Replacements in a minibinder against pectin lyase

The target is a pectin lyase from sordariomyceta.

Target sequence: MIVSGWGAAGHVTISNNDFDGATSWSASCNGEHYWVLLLLGAKDYYTFVGNYIHSASGRAPHMGTDQNNAEIIFHGVNNYFKDIGGHAFDIDVGTTVLLEGNYFDAVSTPITTDSLTKSNLYSVVTVDDASGCTASLGYICEWNRLAGSGSFPSSTSSTALSNLAPYKSSLVGHIGVADVPASVLANAGIGKI

Starting binder: MATIFLQLDARPHRFVRLSRDGDIYYIDVYEAKDDSPDPAGDPLFRATVKDGESATQIIDLTQ

Folding the sequences together gives this model.
């Protein structure tokens, strides 16, 4: 679990981690950890890439808050979410979020409904969504993919793209989403890279 | 700005806290008090990164 501090104005890359939520310490009482990531910073930039998030029940991640003037930019790319009994993304106010090339396998709620109304979100689902990145970001985004998972609707906030455009040189490149499970299983965890 | 690269194996009973005081970023590992992100005590581990620098931290939360 990662909890950000206040007003850092830092760029943090979180990559190639194994977030194993299997636990007897579950707040949801289902053997899956509820508190995976809490990102509540006032001026934070996160690159979240190539991570394995599995056997969890929520907050994977939670980001944003109506307290402390949260201001978070988040690029979630090529992460593998597997066997999540609750929700993965739970996005609150004060956020700008690009989700591309993530693979959701057996995830009950890939993204909460509050995320769709509270955040400046660009979630890449269709070919048109992917192409829509080009004018602002300079590249075609990768689709998110679902296998045996709940709903992950397209959200194409023009505000999300305009907020990301000044940082386009900081956006890491993606691999094809079909390769994400194998790549992440090979590369996530201590000593793998 | 500081750029911090984290590579860690997260476990449910431990968590990483990122914080800042002045020019210093702190990367703290805590044991959780219960099934919530509340510290049981002092940090088990602390690393620092100065503002304007980069660091890679490899933290094994399974220890």
């Amino acid at each position: 679990m990662i909890v950000s501090g206040w007003g850092a104005a830092g760029h943090v890359t979180i990559s190639n981690n194994d977030f194993d939520g299997a636990t007897s310490w579950s707040a949801s009482c289902n053997g899956e950890h509820y508190w995976v990531l809490l990102l509540l910073g006032a001026k934070d930039y996160y690159t979240f890439v190539g991570n394995y998030i599995h056997s969890a029940s929520g907050r994977a991640p939670h980001m944003g808050t109506d307290q402390n003037n949260a201001e978070i930019i988040f690029h979630g790319v090529n992460n593998y979410f597997k066997d999540i009994g609750g929700h993965a993304f739970d996005i609150d106010v004060g956020t700008t979020v690009l989700l591309e090339g993530n693979y959701f396998d057996a995830v009950s709620t890939p993204i909460t409904t509050d995320s769709l109304t509270k955040s400046n979100l660009y979630s890449v689902v269709t070919v048109d969504d992917a192409s829509g990145c080009t004018a602002s970001l300079g590249y075609i985004c990768e689709w998110n993919r679902l296998a045996g998972s709940g709903s992950f609707p397209s959200s194409t906030s023009s505000t999300a793209l305009s907020n990301l455009a000044p940082y386009k040189s900081s956006l890491v490149g993606h691999i094809g989403v079909a390769d994400v499970p194998a790549s992440v299983l090979a590369n996530a965890g201590i000593g793998k890279i | 700005m500081a750029t911090i690269f984290l590579q860690l194996d997260a476990r449910p009973h431990r968590f990483v806290r990122l914080s800042r005081d002045g020019d210093i970023y702190y990367i703290d590992v805590y044991e959780a008090k219960d099934d919530s992100p509340d510290p049981a005590g002092d940090p088990l581990f602390r690393a620092t990164v100065k503002d304007g620098e980069s660091a890679t931290q490899i933290i094994d939360l399974t220890q």

Every structure and outcome here comes from computer prediction, with nothing measured in a lab.

1. Q: What happens when the binder takes L to I at position 8, V to L at 16 and D to L at 35? A: The mutant is predicted to impair binding, so the starting design remains the incumbent. Originally, L8 touches target N17, V16 pairs its backbone with target M1 and V3, and D35 hydrogen-bonds to the backbone of target A27. Leucine's side chain cannot make that last bond, but the mutant has no reliable pose to confirm a cause.

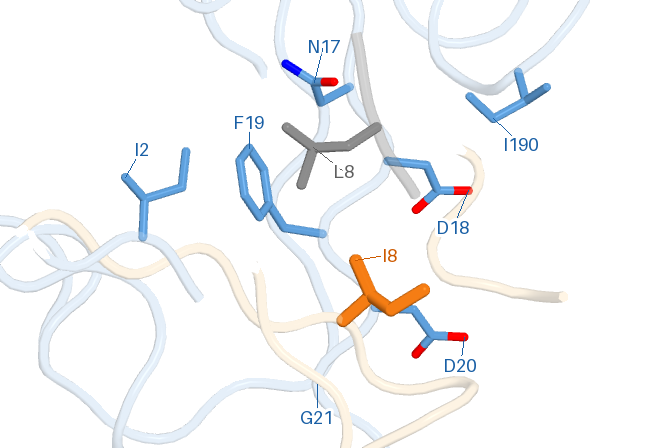
L to I at position 8, overlaid on the incumbent's pose, with the old side chain gray, the new one orange and target residues, including I2 and N17, blue. The close-ups each come from a single predicted structure, whose polar contacts are dashed; only those that persist from model to model count as bonds in the text.

2. Q: What about A to H at position 2, F to L at 15 and V to I at 16? A: This mutant comes out behind in the prediction. The incumbent's A2 pairs with the backbone of target H11, while F15 and V16, in the second strand, both meet target M1. The new complex is too uncertain to show which replacement matters.

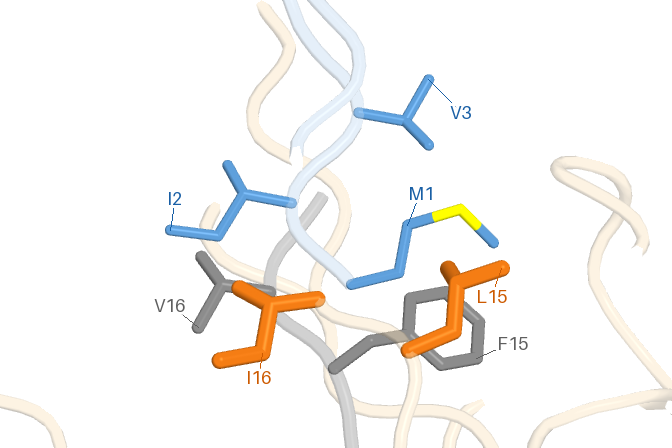
V to I at position 16 and F to L at 15, beside target M1, I2 and V3.

3. Q: How do M to F at position 1, Y to H at 25 and S to Q at 36 fare? A: Predicted binding is about the same, and the incumbent stays. Binder F1 keeps methionine's contact with target H11 and trades target G10 for Y167. Position 25 stops resting on target A8 and hydrogen-bonds to the backbone of A9. Position 36 loses a faint touch on target W35, and binder D35 loses its bond there. Gains and losses may cancel.

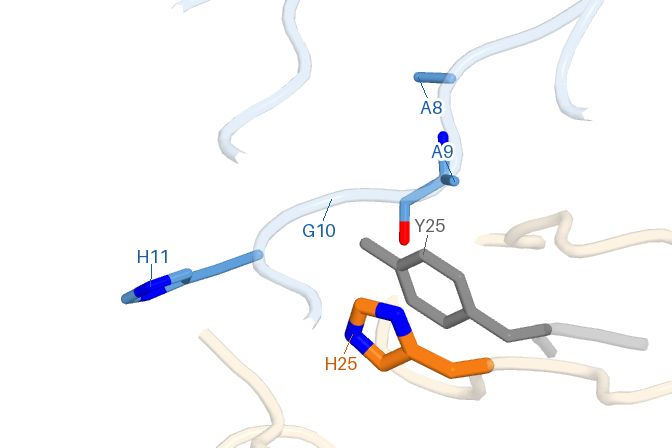
Y to H at position 25, with target A8, A9, G10 and H11.

4. Q: And M to D at position 1, H to N at 13 and P to Y at 37, all in loops? A: The prediction hardly moves, so none is kept. Binder D1 adds a hydrogen bond to target H11, N13 newly reaches target W25, and Y37 adds target V3 to proline's partners, W35 and L38. Binder D35 again loses its bond to W35. Extra contacts need not add up to a better design.

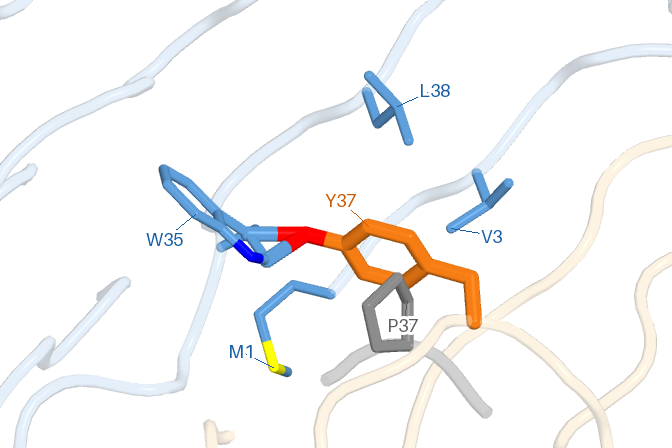
P to Y at position 37, with target V3, W35 and L38.

5. Q: What follows from F to Q at position 5, L to H at 6 and D to E at 60? A: The modelled interaction gets weaker. In the incumbent, F5 and L6 run alongside target T13, and D60 lies against target I190. Making the first strand more polar may unsettle its pairing, though the mutant cannot be placed with confidence.

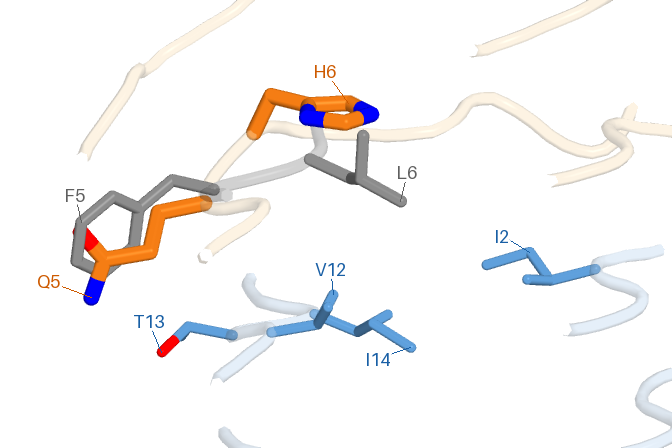
L to H at position 6 and F to Q at 5, overlaid on the incumbent's pose near target V12, T13 and I14.

6. Q: What if M to D at position 1 and P to Y at 37 come with R to K at 17? A: The prediction is again level, and the incumbent holds. This time D1 only grazes target H11, and Y37 only grazes target M1 and W35. K17 loses arginine's slight contact with target V3. Binder Q7 gains contact with target I190, while D35 loses its bond to target W35. The closer contacts of D1 and Y37 in mutant 4 therefore look fragile.

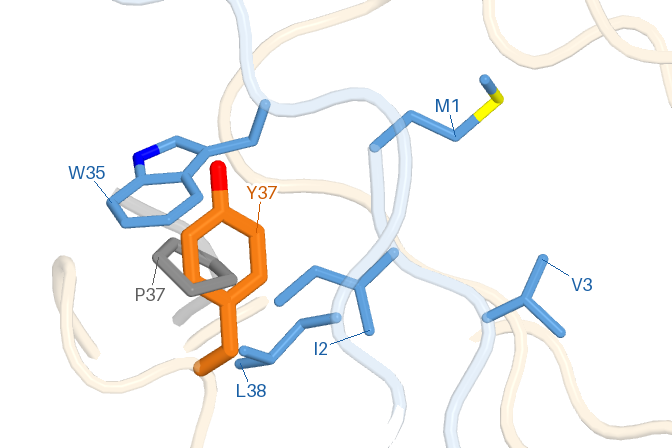
P to Y at position 37, with target M1, W35 and L38.

7. Q: How does the binder take L to M at position 6, V to I at 16 and I to V at 59? A: These replacements are expected to hurt. L6 and V16 both pair with target strands, at T13 and at M1 and V3, whereas I59 just brushes target I190. All stay hydrophobic, so shape may matter, but no dependable pose emerges.

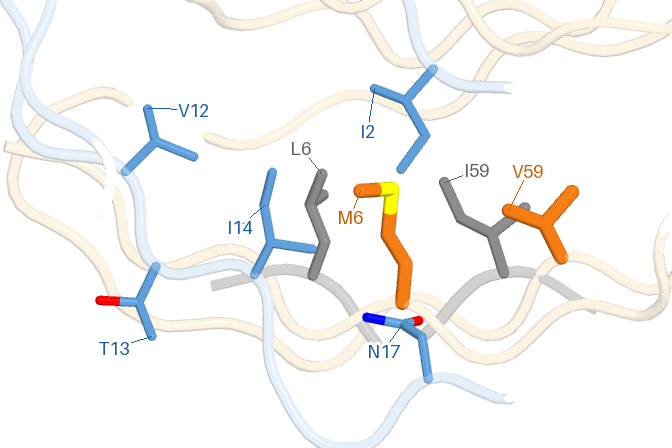
L to M at position 6 and I to V at 59, with target V12, T13 and N17.

8. Q: What comes of F to Y at position 5, A to E at 10 and R to I at 20? A: The mutant falls behind in the prediction. Beforehand, F5 touches target T13, A10 sits against target D18 and F19, and R20 hydrogen-bonds to the backbone of target A8. Glutamate might crowd its site or repel D18, and isoleucine cannot supply arginine's bond. With the pose unresolved, both ideas are conjecture.

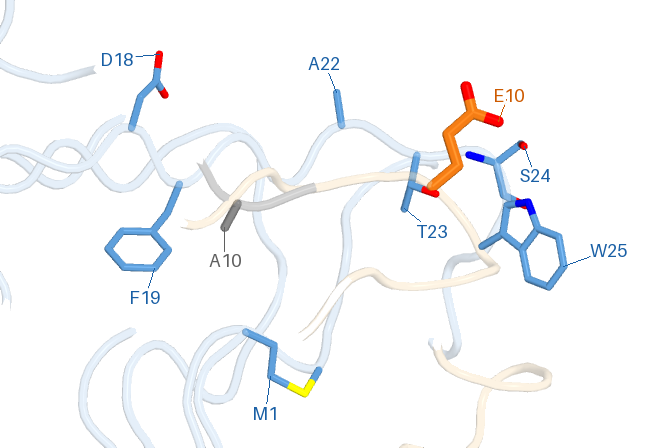
A to E at position 10, overlaid on the incumbent's pose near target D18 and F19.

9. Q: What about A to E at position 2, I to L at 58 and L to K at 61? A: Together they are predicted to impair binding. The incumbent's A2 pairs with target H11, I58 leans on target I190, and L61 skims target M1. No trustworthy new contacts are available to explain the result.

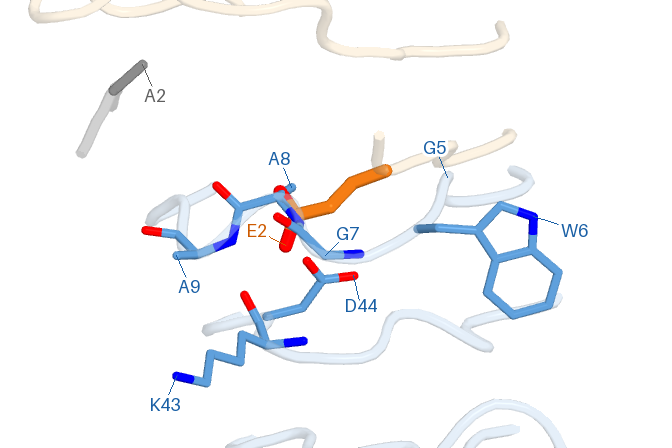
A to E at position 2, overlaid on the incumbent's pose, with target A8, K43 and D44.

10. Q: How do Q to N at position 7, D to N at 9 and R to N at 20 fare? A: The mutant comes out ahead in the prediction and becomes the incumbent. Where Q7 made only glancing contacts, N7 hydrogen-bonds to the backbone of target N16. D9 sat near the likewise negative target D18; neutral N9 stays against target I190 and bonds to its backbone. Target D18 also gains a backbone bond with binder L8 and a salt bridge with binder R11, although N20 loses arginine's bond to target A8. Relief of charge repulsion is a plausible reason, but no mutant isolates it.

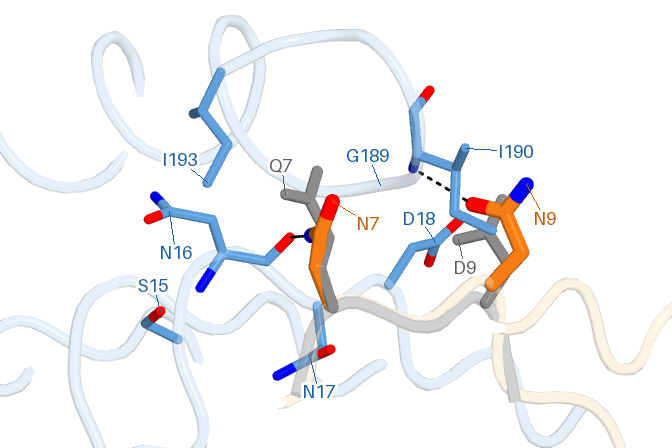
Q to N at position 7 and D to N at 9, with target N16, D18 and I190.

11. Q: What happens with I to L at position 4, L to I at 8 and R to N at 11? A: The modelled interaction weakens. In the new incumbent, I4 rests on target V12, L8 on target I2 and N17, and R11 forms salt bridges with target D18 and D20. Asparagine lacks the charge for those bridges, a possible cause, though the mutant's placement is uncertain.

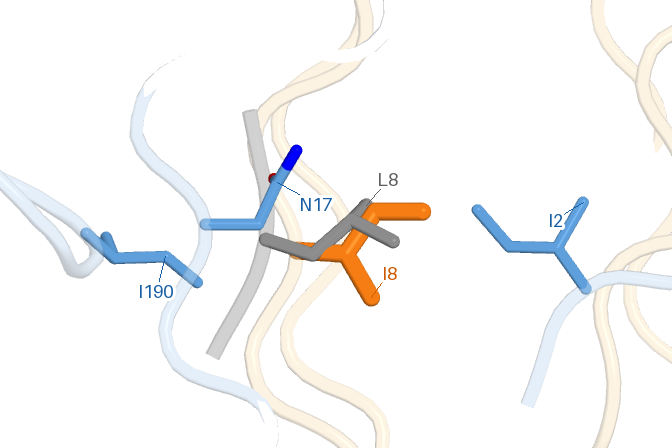
L to I at position 8, with target I2, N17 and I190.

12. Q: And A to I at position 2, Y to F at 30 and I to E at 58? A: This set is expected to hurt badly. Binder A2 pairs with target H11, Y30 has no lasting target contact, and I58 meets target I190. A charge against that hydrophobic side chain could be costly, but there is no firm pose to check.

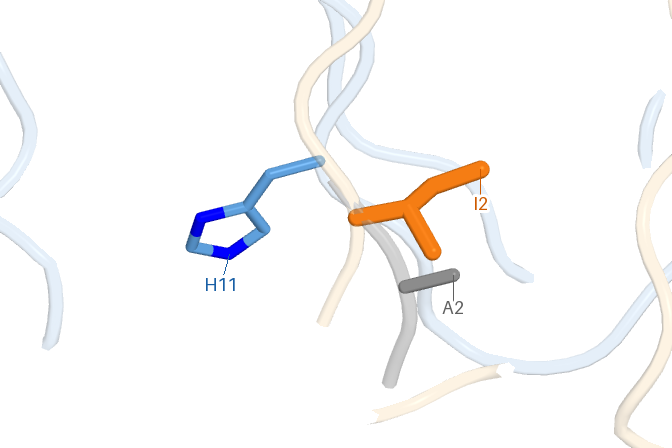
A to I at position 2, beside target H11.

13. Q: What follows from R to K at position 14, F to M at 15 and Q to F at 57? A: The mutant is predicted to improve binding greatly and takes over as incumbent. K14 keeps the backbone bond to target M1. M15 retains target M1 and V3 but gives up W35, and position 57 has no stable target contact before or after. Elsewhere, binder N7, R11 and R17 gain contacts with target I190, M1 and W6, respectively. Binder A10 and P12 leave target M1, and D35 loses its bond to target A27. Flexible methionine may let the second strand settle better, but the contacts do not clearly explain so large a gain.

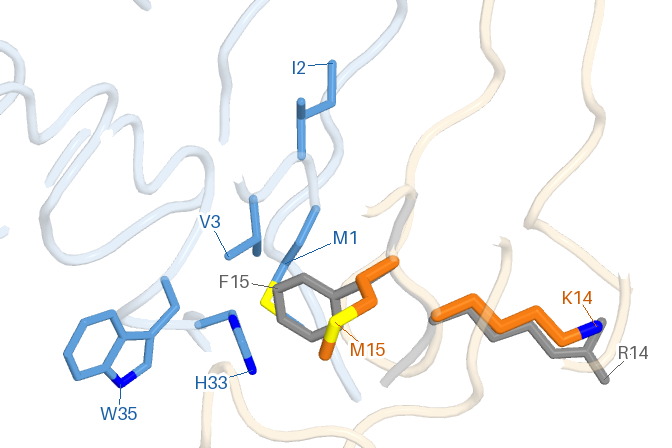
F to M at position 15 and R to K at 14, with target M1, V3 and W35.

14. Q: How does the binder take F to S at position 5, L to K at 8 and L to A at 18? A: It comes out far behind in the prediction. The incumbent's F5 covers target T13, L8 touches target I2 and N17, and L18 nestles among target I2, A9 and V12. The mutant has no convincing pose, perhaps because so much hydrophobic packing is removed at once.

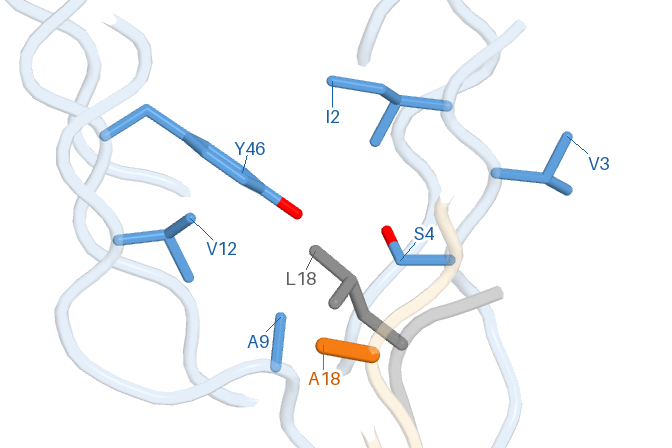
L to A at position 18, overlaid on the incumbent's pose near target I2, A9 and V12.

15. Q: What comes of N to L at position 9, D to S at 34 and I to F at 59? A: The modelled interaction gets weaker, and the incumbent stays. L9 lies against target D18, G189 and I190 but lacks asparagine's bond to the I190 backbone. Position 34 still touches target W25, and 59 still just brushes I190. Binder N7 also loses I190, and R11 its salt bridge with target D20. Leucine is neutral too, which suggests that hydrogen bonding matters at position 9 alongside charge.

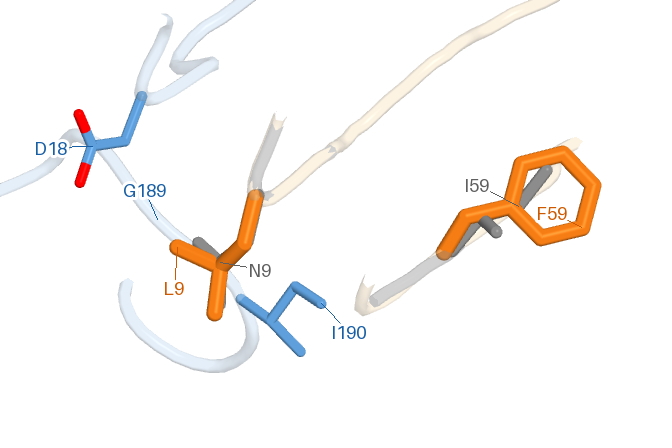
N to L at position 9 and I to F at 59, with target D18, G189 and I190.

The best design is mutant 13, which also carries the replacements of mutant 10. It comes out far ahead of the start in the prediction, with a confidently modelled interface.

Final binder: MATIFLNLNARPHKMVRLSNDGDIYYIDVYEAKDDSPDPAGDPLFRATVKDGESATFIIDLTQ

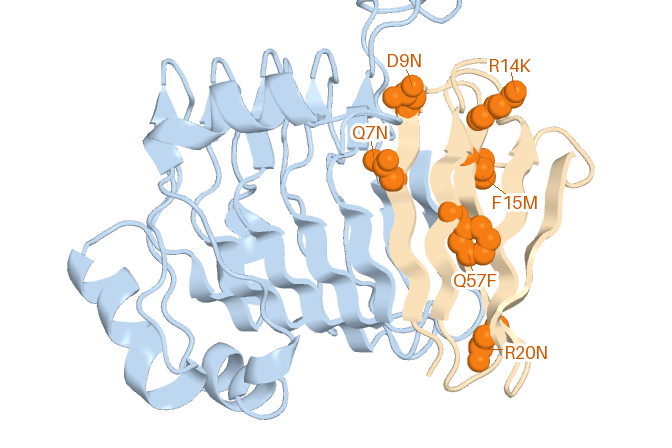
The final complex, with the target pale blue, the binder pale orange and side chains that differ from the start as orange spheres.

What does this target want from a binder? The predictions favor backbone pairing, with binder positions 2 to 10 following target H11 to D20, and positions 14 to 20 following target M1 to A8. They favor keeping hydrophobic side chains at binder I4, F5, L6, L8, V16 and L18, a small one at A10, and I58 against target I190. Near the acidic target D18 and D20, they prefer a neutral hydrogen-bonding residue at binder position 9 and a positive one at 11. Binder N7, N20, K14, M15 and F57 belong to the favored sets, though their separate contributions are unknown.

The predictions argue against a negative charge near target D18 or I190, and against stripping hydrophobic residues from the paired strands. Even conservative replacements at binder positions 4, 6, 8 and 16 appear only in mutants that fall behind, while positions 1, 25 and 37 look more tolerant. Since every mutant combines replacements, each of these preferences is an inference.